The target was a protein from Alphaproteobacteria, annotated as "RNA signal recognition particle 4.5S RNA". Its site spanned helices, strands and loops, mixing methionines and aromatic rings with charged side chains.

Target sequence: MSYIDGFLLAVPNGNKEKYIESSKAFATYVKTHGALSVHEYWGDDVPDGKLTSFPMAVKLEPGETVVFSWIEWPDKATRDAGNKKMMEDPEMANMEMPFDGKRMMYGGFAKLIED

The starting antibody Fv: VH: QVQLQESGPGLVKPSETLSLTCTVSGGSIDIDHYDYGWIRQPPGKGLEWIGSILPFGLRTYNPSLKSRVTISVDTSKNQFSLKMNSMTAADTAVYYCARDKDYDPDDPDYDNDGAFEYWGQGTLVTVSS VL: QSALTQPPSVSGAPGQRVAISCTGSSAIDISRTPVHWYQQLPRTAPKLLIYGNDKRPSGVPDRFSGSQSGTSASLVITGLQPEDEADYFCQSHDRKLFSDVFGTGTKVTVL

Predicted complex (target, then binder):
């Protein structure tokens, strides 16, 4: 059953091009471990919110943009195996991260509907 | 109870590479839920964060050290490691490994990330001829 | 220069109250990022004392308390005891440099 890893990121506006480069390298890499696709969306019309919002969730700073992204996996077992291999791979240790990883929100999600 | 223990050489020659290993016991390494980091302290001085390993194999490093630091993990040995190139006398310090705090369900504030609750005992690394 | 400044030392007699400040510079804004505190006894690893500005881990006595206001955080020790003689460090996160930062450290002396 299809499974995703979802992410919210706070990316400095000046790092947009670096983020695109790093995201492409990451997408190529995770597909070698069984990911089907990687989707990256740059915040365009994201409300500031009142009780909660995407900006609040990532503690967005002035001059940053919310990025909404996900990795699609064929199933959870493939995702778990891929993440374990990536975690241990020295190549990941050198991959550039042009955003504050400590503010990254993330999680695994099972498909509810198929439409 | 999670416990961390540093191991590695106590003496490194100038320009050589330091390699330290942190062995985790009393629990498994779980970088989906915890940050694991390296911190150092020169004798008689303050603490300096070196870097951390984050979920999905991401790494974050102190910008002043980033060009010469690598953090890795080996889950089969339940270990994570620090490699630091081009050591100088200024790198003489006690090196600690650490893991962040367990999630506190009574804290509605997500801003407790980065608090290191579990520390190794520390290992002195001296950089000398 | 460290982005988190602490007084080098404070002192008090047993039973007294001492306070340790932790002040963010223009490079780090602790009004937006939580501050954590560590106690370091001689020749030991740091021990987490306060997290999230004002929360105590299990096993930390309630005579230790933390607070934050503006660009400054404070650790307060009431009922000072001889075993509280140690170094104390604050810590926070620089969201612009993506870096964890420790304060300059404060030695507490019990007179």
């Amino acid at each position: 059953m299809s499974y995703i890893d979802g992410f919210l990121l706070a990316v400095p506006n000046g790092n947009k091009e670096k983020y695109i480069e790093s995201s492409k390298a990451f997408a190529t890499y995770v597909k070698t471990h069984g990911a089907l696709s990687v989707h990256e969306y740059w915040g365009d019309d994201v409300p500031d919110g009142k009780l909660t919002s995407f900006p609040m969730a990532v503690k967005l700073e002035p001059g940053e943009t919310v990025v909404f992204s996900w990795i699609e996996w064929p199933d959870k077992a493939t995702r778990d195996a891929g993440n374990k291999k990536m975690m241990e791979d020295p190549e990941m240790a050198n991959m550039e991260m042009p955003f504050d990883g400590k503010r990254m929100m993330y999680g695994g999600f099972a498909k509810l509907i198929e439409d | 109870q999670v416990q961390l223990q540093e191991s590695g050489p106590g003496l490194v020659k100038p320009s050589e590479t330091l390699s330290l290993t942190c062995t985790v016991s009393g629990g498994s390494i779980d970088i989906d839920h915890y940050d694991y980091g390296w911190i150092r302290q020169p004798p008689g001085k303050g603490l300096e964060w070196i870097g951390s390993i984050l979920p999905f194999g991401l790494r974050t490093y102190n910008p002043s050290l980033k060009s010469r630091v690598t953090i890795s993990v080996d889950t089969s040995k339940n270990q994570f490691s620090l490699k630091m190139n081009s050591m100088t006398a200024a790198d003489t310090a006690v090196y600690y490994c650490a893991r962040d705090k367990d999630y506190d369900p009574d804290d509605p504030d997500y801003d407790n990330d980065g608090a290191f609750e579990y520390w190794g005992q520390g290992t002195l690394v001296t950089v000398s001829s | 220069q460290s982005a988190l400044t602490q007084p080098p030392s404070v002192s008090g007699a047993p039973g007294q109250r001492v306070a340790i400040s932790c002040t963010g510079s223009s490079a780090i804004d602790i009004s937006r990022t939580p501050v954590h505190w560590y106690q370091q006894l001689p020749r030991t690893a740091p021990k987490l004392l306060i997290y999230g500005n004002d929360k105590r881990p299990s096993g930390v006595p309630d005579r230790f308390s933390g607070s934050q206001s503006g660009t400054s955080a404070s650790l307060v020790i009431t009922g000072l005891q001889p075993e509280d003689e140690a170094d104390y460090f604050c810590q926070s996160h620089d969201r612009k440099l993506f870096s964890d930062v420790f304060g300059t450290g404060t030695k507490v002396t019990v007179l």

All structures and binding effects here were computed, not measured, and could be mistaken. Binder residues carry VH or VL and are numbered sequentially along each chain; residues without a prefix are the target's.

The first design, VH D35Y + L54T + P55L with VL H93R, lowered predicted binding relative to the start. VL His93 had hydrogen-bonded to Asp100; arginine formed a salt bridge instead, but brought positive charge near Lys102. VH Thr54 lost the leucine's packing on Gly101 and Lys102. These costs may have outweighed new packing by VH Tyr35 and VH Leu55.

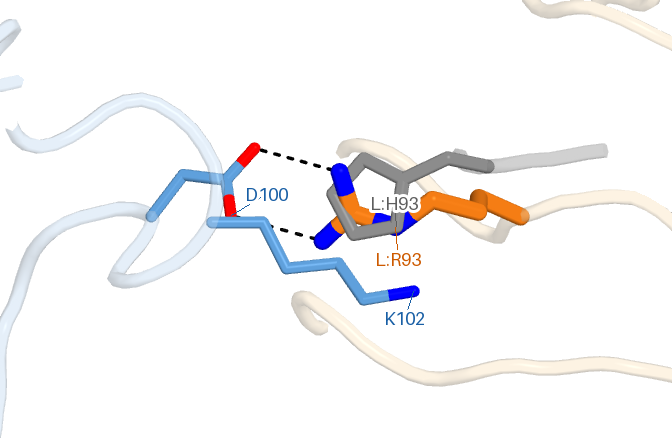
VL H93R near Asp100 and Lys102, with the old side chain gray, the new one orange and target residues blue. The close-ups each come from a single predicted structure, whose polar contacts are dashed; a bond that most other predictions lack is treated as absent in the text.

VH I31P + L58F + T60Y + Y103V made predicted binding stronger. VH Leu58 had rested on Met97 and Met104; phenylalanine also reached Phe26, Met92 and Phe99, a greasy cluster well suited to a ring. VH Tyr60 hydrogen-bonded to the backbone of Phe99 and Gly101, where threonine had scarcely reached the target. VH Pro31 kept the Met87 contact, and VH Val103 made no lasting one. No replacement was tested alone, and all were carried forward.

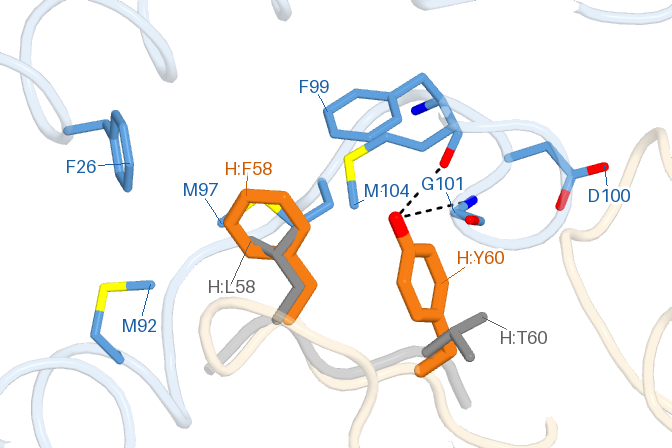
VH L58F + T60Y among Phe26, Met92, Met97, Phe99, Gly101 and Met104.

VH F56Y + G57R + Y61W with VL F98L performed far worse in the model than the best design so far. VH Tyr56 gained hydrogen bonds to Asp5 and Asn83 but stopped packing on Met86 and Tyr106, while VH Arg57 pushed a charged side chain against methionines. VL Phe98 had covered Pro98, Phe99 and Asp100; leucine retained only Asp100.

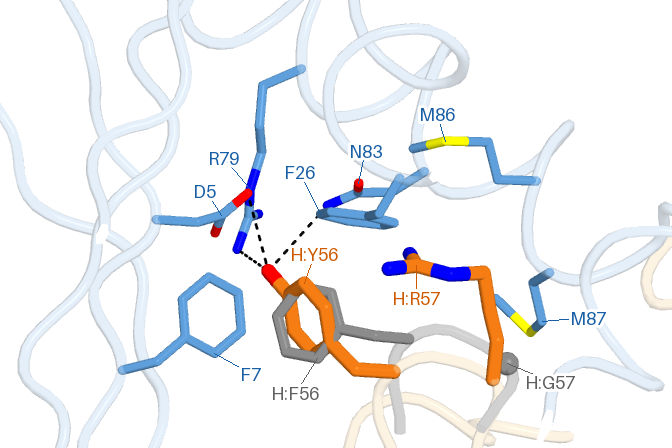
VH F56Y + G57R near Asp5, Phe7, Asn83, Met86 and Met87.

Next came VH D32N + Y34H with VL R95L, predicted to bind more strongly than the best design so far. VL Arg95 had formed a salt bridge with Glu61 but sat near the like-charged Arg103. Leucine packed against both, so relief of repulsion may have repaid the lost bridge. The VH replacements made little direct contact, although packing on Lys84 and Met87 grew elsewhere. This became the best design so far.

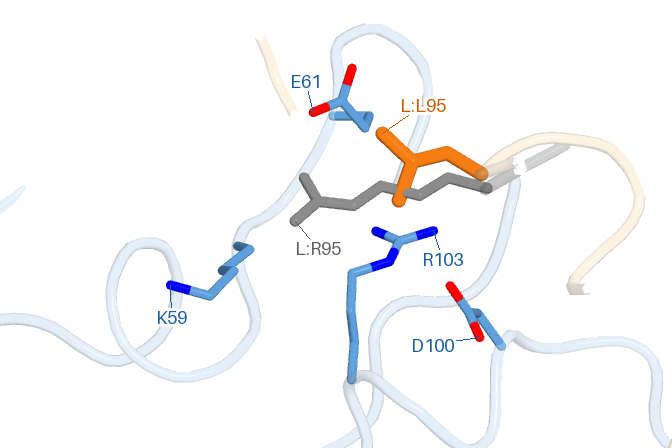
VL R95L beside Lys59, Glu61 and Arg103.

Versus that design, VH Y36N + F56Y + Y60F was probably an equally good binder, and was not kept. VH Asn36 lost the tyrosine's contact with Met87. VH Tyr56 hydrogen-bonded to Asp5 and retained most of the ring's packing. VH Phe60 still packed but, lacking a hydroxyl, gave up the backbone hydrogen bonds, suggesting that these were dispensable or compensated.

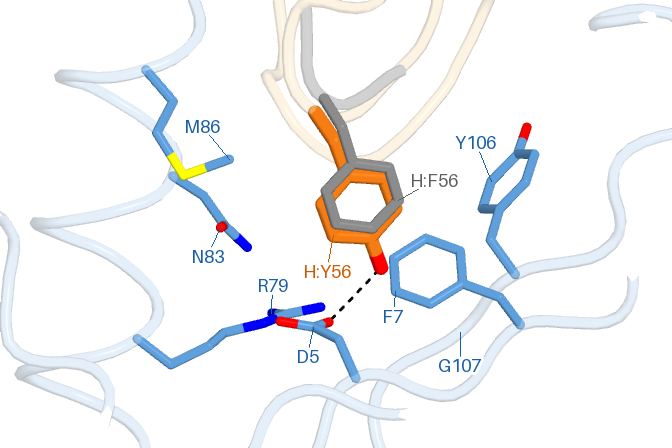
VH F56Y near Asp5, Phe7, Asn83 and Tyr106.

With VH L54K + R59N + G114K and VL D100Y, predicted binding fell sharply. VH Lys54 and VH Asn59 gave up packing on Gly101 and Ala93, respectively. VL Tyr100 exchanged the aspartate's salt bridge to Lys102 for a hydrogen bond and packing. Removing an acid while adding lysines plausibly suited this basic neighborhood poorly.

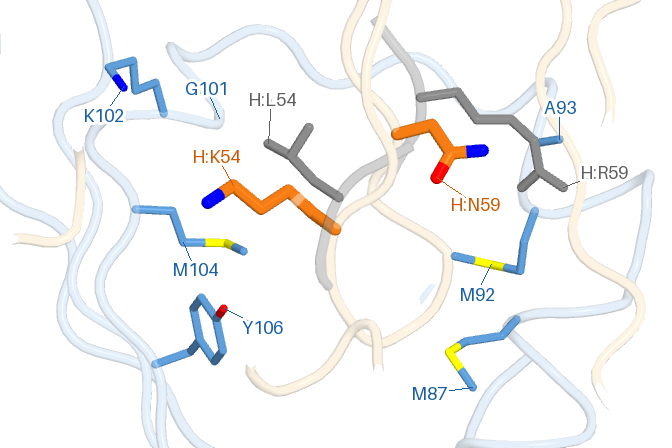
VH L54K + R59N near Ala93, Gly101, Lys102 and Met104.

VH Y36D + F58D with VL R32Q made computed binding much weaker. Of the cluster that VH Phe58 had filled, aspartate touched only Met97, and a carboxylate is costly to bury among nonpolar groups. VL Gln32 also lost the arginine's salt bridge to Glu61, and VH Asp36 left Met87.

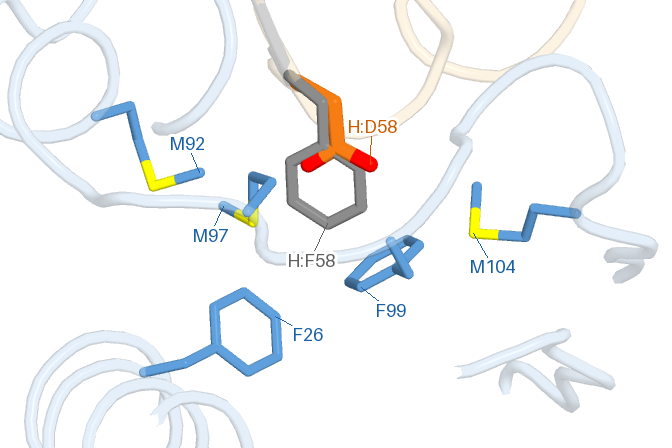
VH F58D with Phe26, Met92, Met97, Phe99 and Met104.

VH D35H with VL R32Y + F98P was predicted to perform far worse than the best design so far. VL Pro98 could not cover Pro98 and Phe99 on the target as the aromatic ring had, and VL Tyr32 lost the Glu61 salt bridge. New hydrogen bonds, from VH His35 to Tyr106 and VL Tyr32 to Lys59, apparently did not compensate.

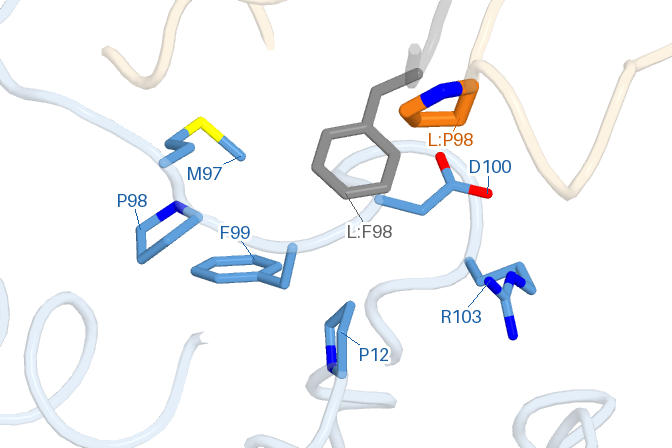
VL F98P near Pro98, Phe99 and Asp100.

The following design, VH D35E + R59K + Y60T with VL F98Y, was expected to bind about as strongly as the best design so far, which stayed in place. VL Tyr98 preserved ring packing on Phe99 and Asp100. The longer VH Glu35 formed a salt bridge with Lys102, and VH Lys59 hydrogen-bonded to the Met87 backbone, perhaps offsetting the backbone bonds lost with VH Tyr60.

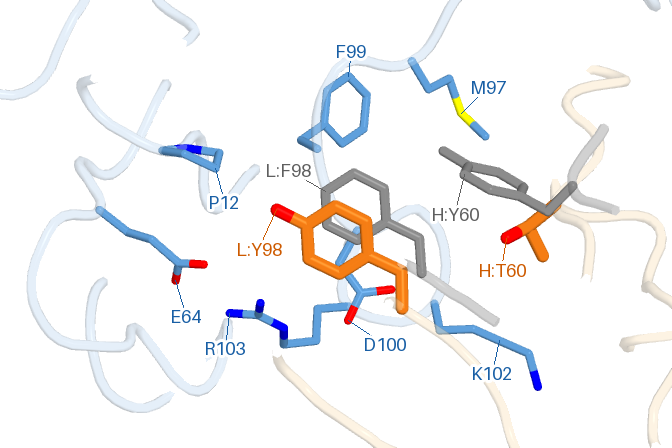
VL F98Y and VH Y60T near Met97, Phe99, Asp100 and Lys102.

Compared with the best design so far, VH N32D + Y36D + R59L was probably the weaker binder. VH Asp32 gained a salt bridge with Arg79, and VH Leu59 kept the Ala93 contact. Packing was lost on Lys84 and between VH position 36 and Met87, but similar losses had been tolerated before, so the contacts did not clearly explain the decline.

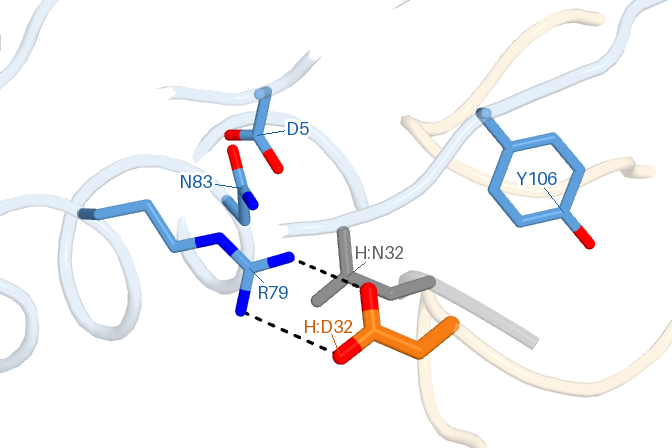
VH N32D near Arg79, Asn83 and Tyr106.

For VH D35Q + P55L + F58Q with VL F98I, modelled binding dropped steeply. VH Leu55 reached Phe7 and Met104 as well as Tyr106. However, VH Gln58 held only Met97, and VL Ile98 only Asp100. Stripping aromatic rings from both nonpolar patches was the likely cost.

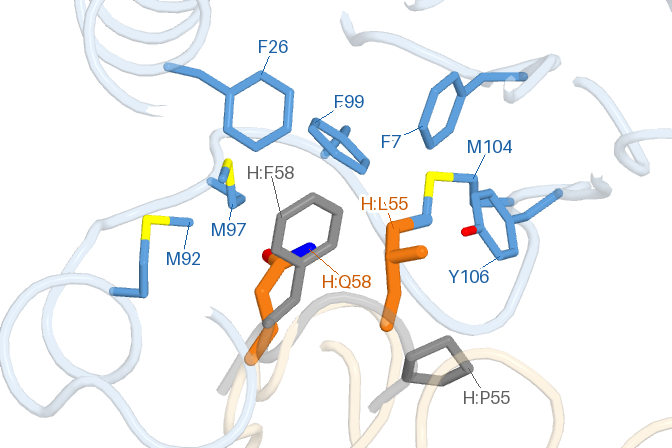
VH F58Q + P55L near Phe7, Phe26, Met97, Met104 and Tyr106.

VH F56G + G57Y + F58R with VL R32F weakened predicted binding greatly. The binder shifted, and VH Tyr57 took over the Asp5, Phe7 and Tyr106 contacts vacated by VH Phe56. VH Arg58 abandoned most of the greasy cluster for backbone hydrogen bonds to Gly101, Lys102 and Met104, while VL Phe32 lost the Glu61 bridge. Polar bonds seemed a poor substitute for buried nonpolar surface.

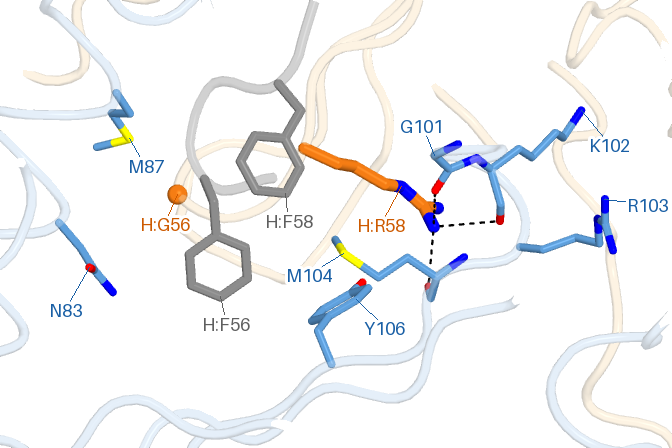
VH F58R + F56G near Asn83, Met87, Gly101, Lys102 and Met104.

Against the target, VH Y36F with VL F98N + D100T fared far worse in the prediction than the best design so far. VL Asn98 lost the packing on Pro98 and Phe99, and neutral VL Thr100 could not keep the Lys102 salt bridge. VH Phe36 lost Met87, and VH Tyr60 its backbone bonds, so the damage probably had several sources.

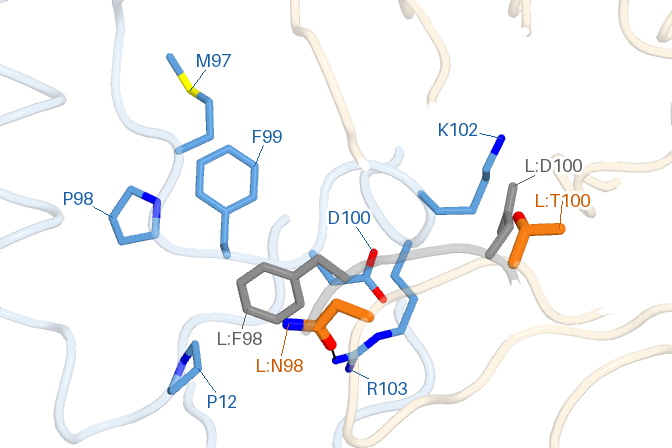
VL F98N + D100T near Pro98, Phe99, Asp100 and Lys102.

VH P55F + G114E with VL H93Q was computed to bind much more weakly than the best design so far. VL Gln93 still touched Lys102 but lost the histidine's hydrogen bond and packing with Asp100. VH Glu114 only grazed Lys102. VH Phe55 added contact with Met104, yet packing on Met87 diminished elsewhere, perhaps because the bulkier residue reseated the loop.

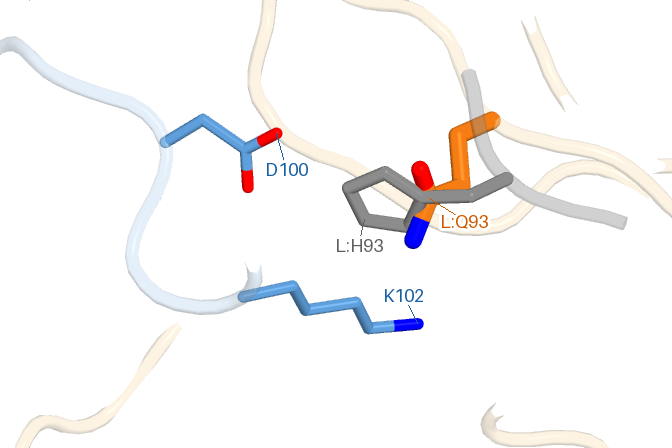
VL H93Q beside Asp100 and Lys102.

The best design overall was therefore the fourth, carrying VH I31P + D32N + Y34H + L58F + T60Y + Y103V and VL R95L, with a confidently modelled interface and better predicted binding than the start.

Its sequence: VH: QVQLQESGPGLVKPSETLSLTCTVSGGSIDPNHHDYGWIRQPPGKGLEWIGSILPFGFRYYNPSLKSRVTISVDTSKNQFSLKMNSMTAADTAVYYCARDKDVDPDDPDYDNDGAFEYWGQGTLVTVSS VL: QSALTQPPSVSGAPGQRVAISCTGSSAIDISRTPVHWYQQLPRTAPKLLIYGNDKRPSGVPDRFSGSQSGTSASLVITGLQPEDEADYFCQSHDLKLFSDVFGTGTKVTVL

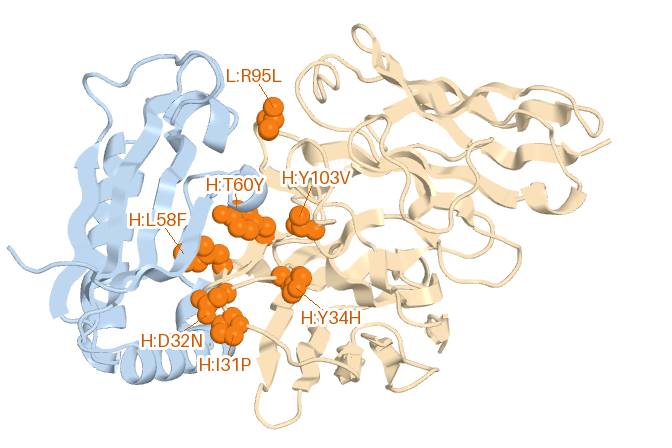
The final complex, with the target pale blue, the binder pale orange and side chains that differ from the start as orange spheres.

Because replacements came in groups, the lessons remained inferences. The predictions favored aromatic anchors: phenylalanine at VH 58 among Phe26, Met92, Met97, Phe99 and Met104; phenylalanine or possibly tyrosine at VH 56 against Phe7 and Tyr106; and either ring at VL 98 against Phe99. Tyrosine at VH 60 added backbone bonds but appeared replaceable.

Around these anchors, they favored VL Arg32 facing Glu61, VL His93 facing Asp100, VL Asp100 facing Lys102, and a neutral leucine at VL 95 beside Arg103. They disfavored polar or charged side chains at VH 58, nonaromatic ones at VL 98, anything bulkier than proline at VH 55, and added positive charge near Lys102.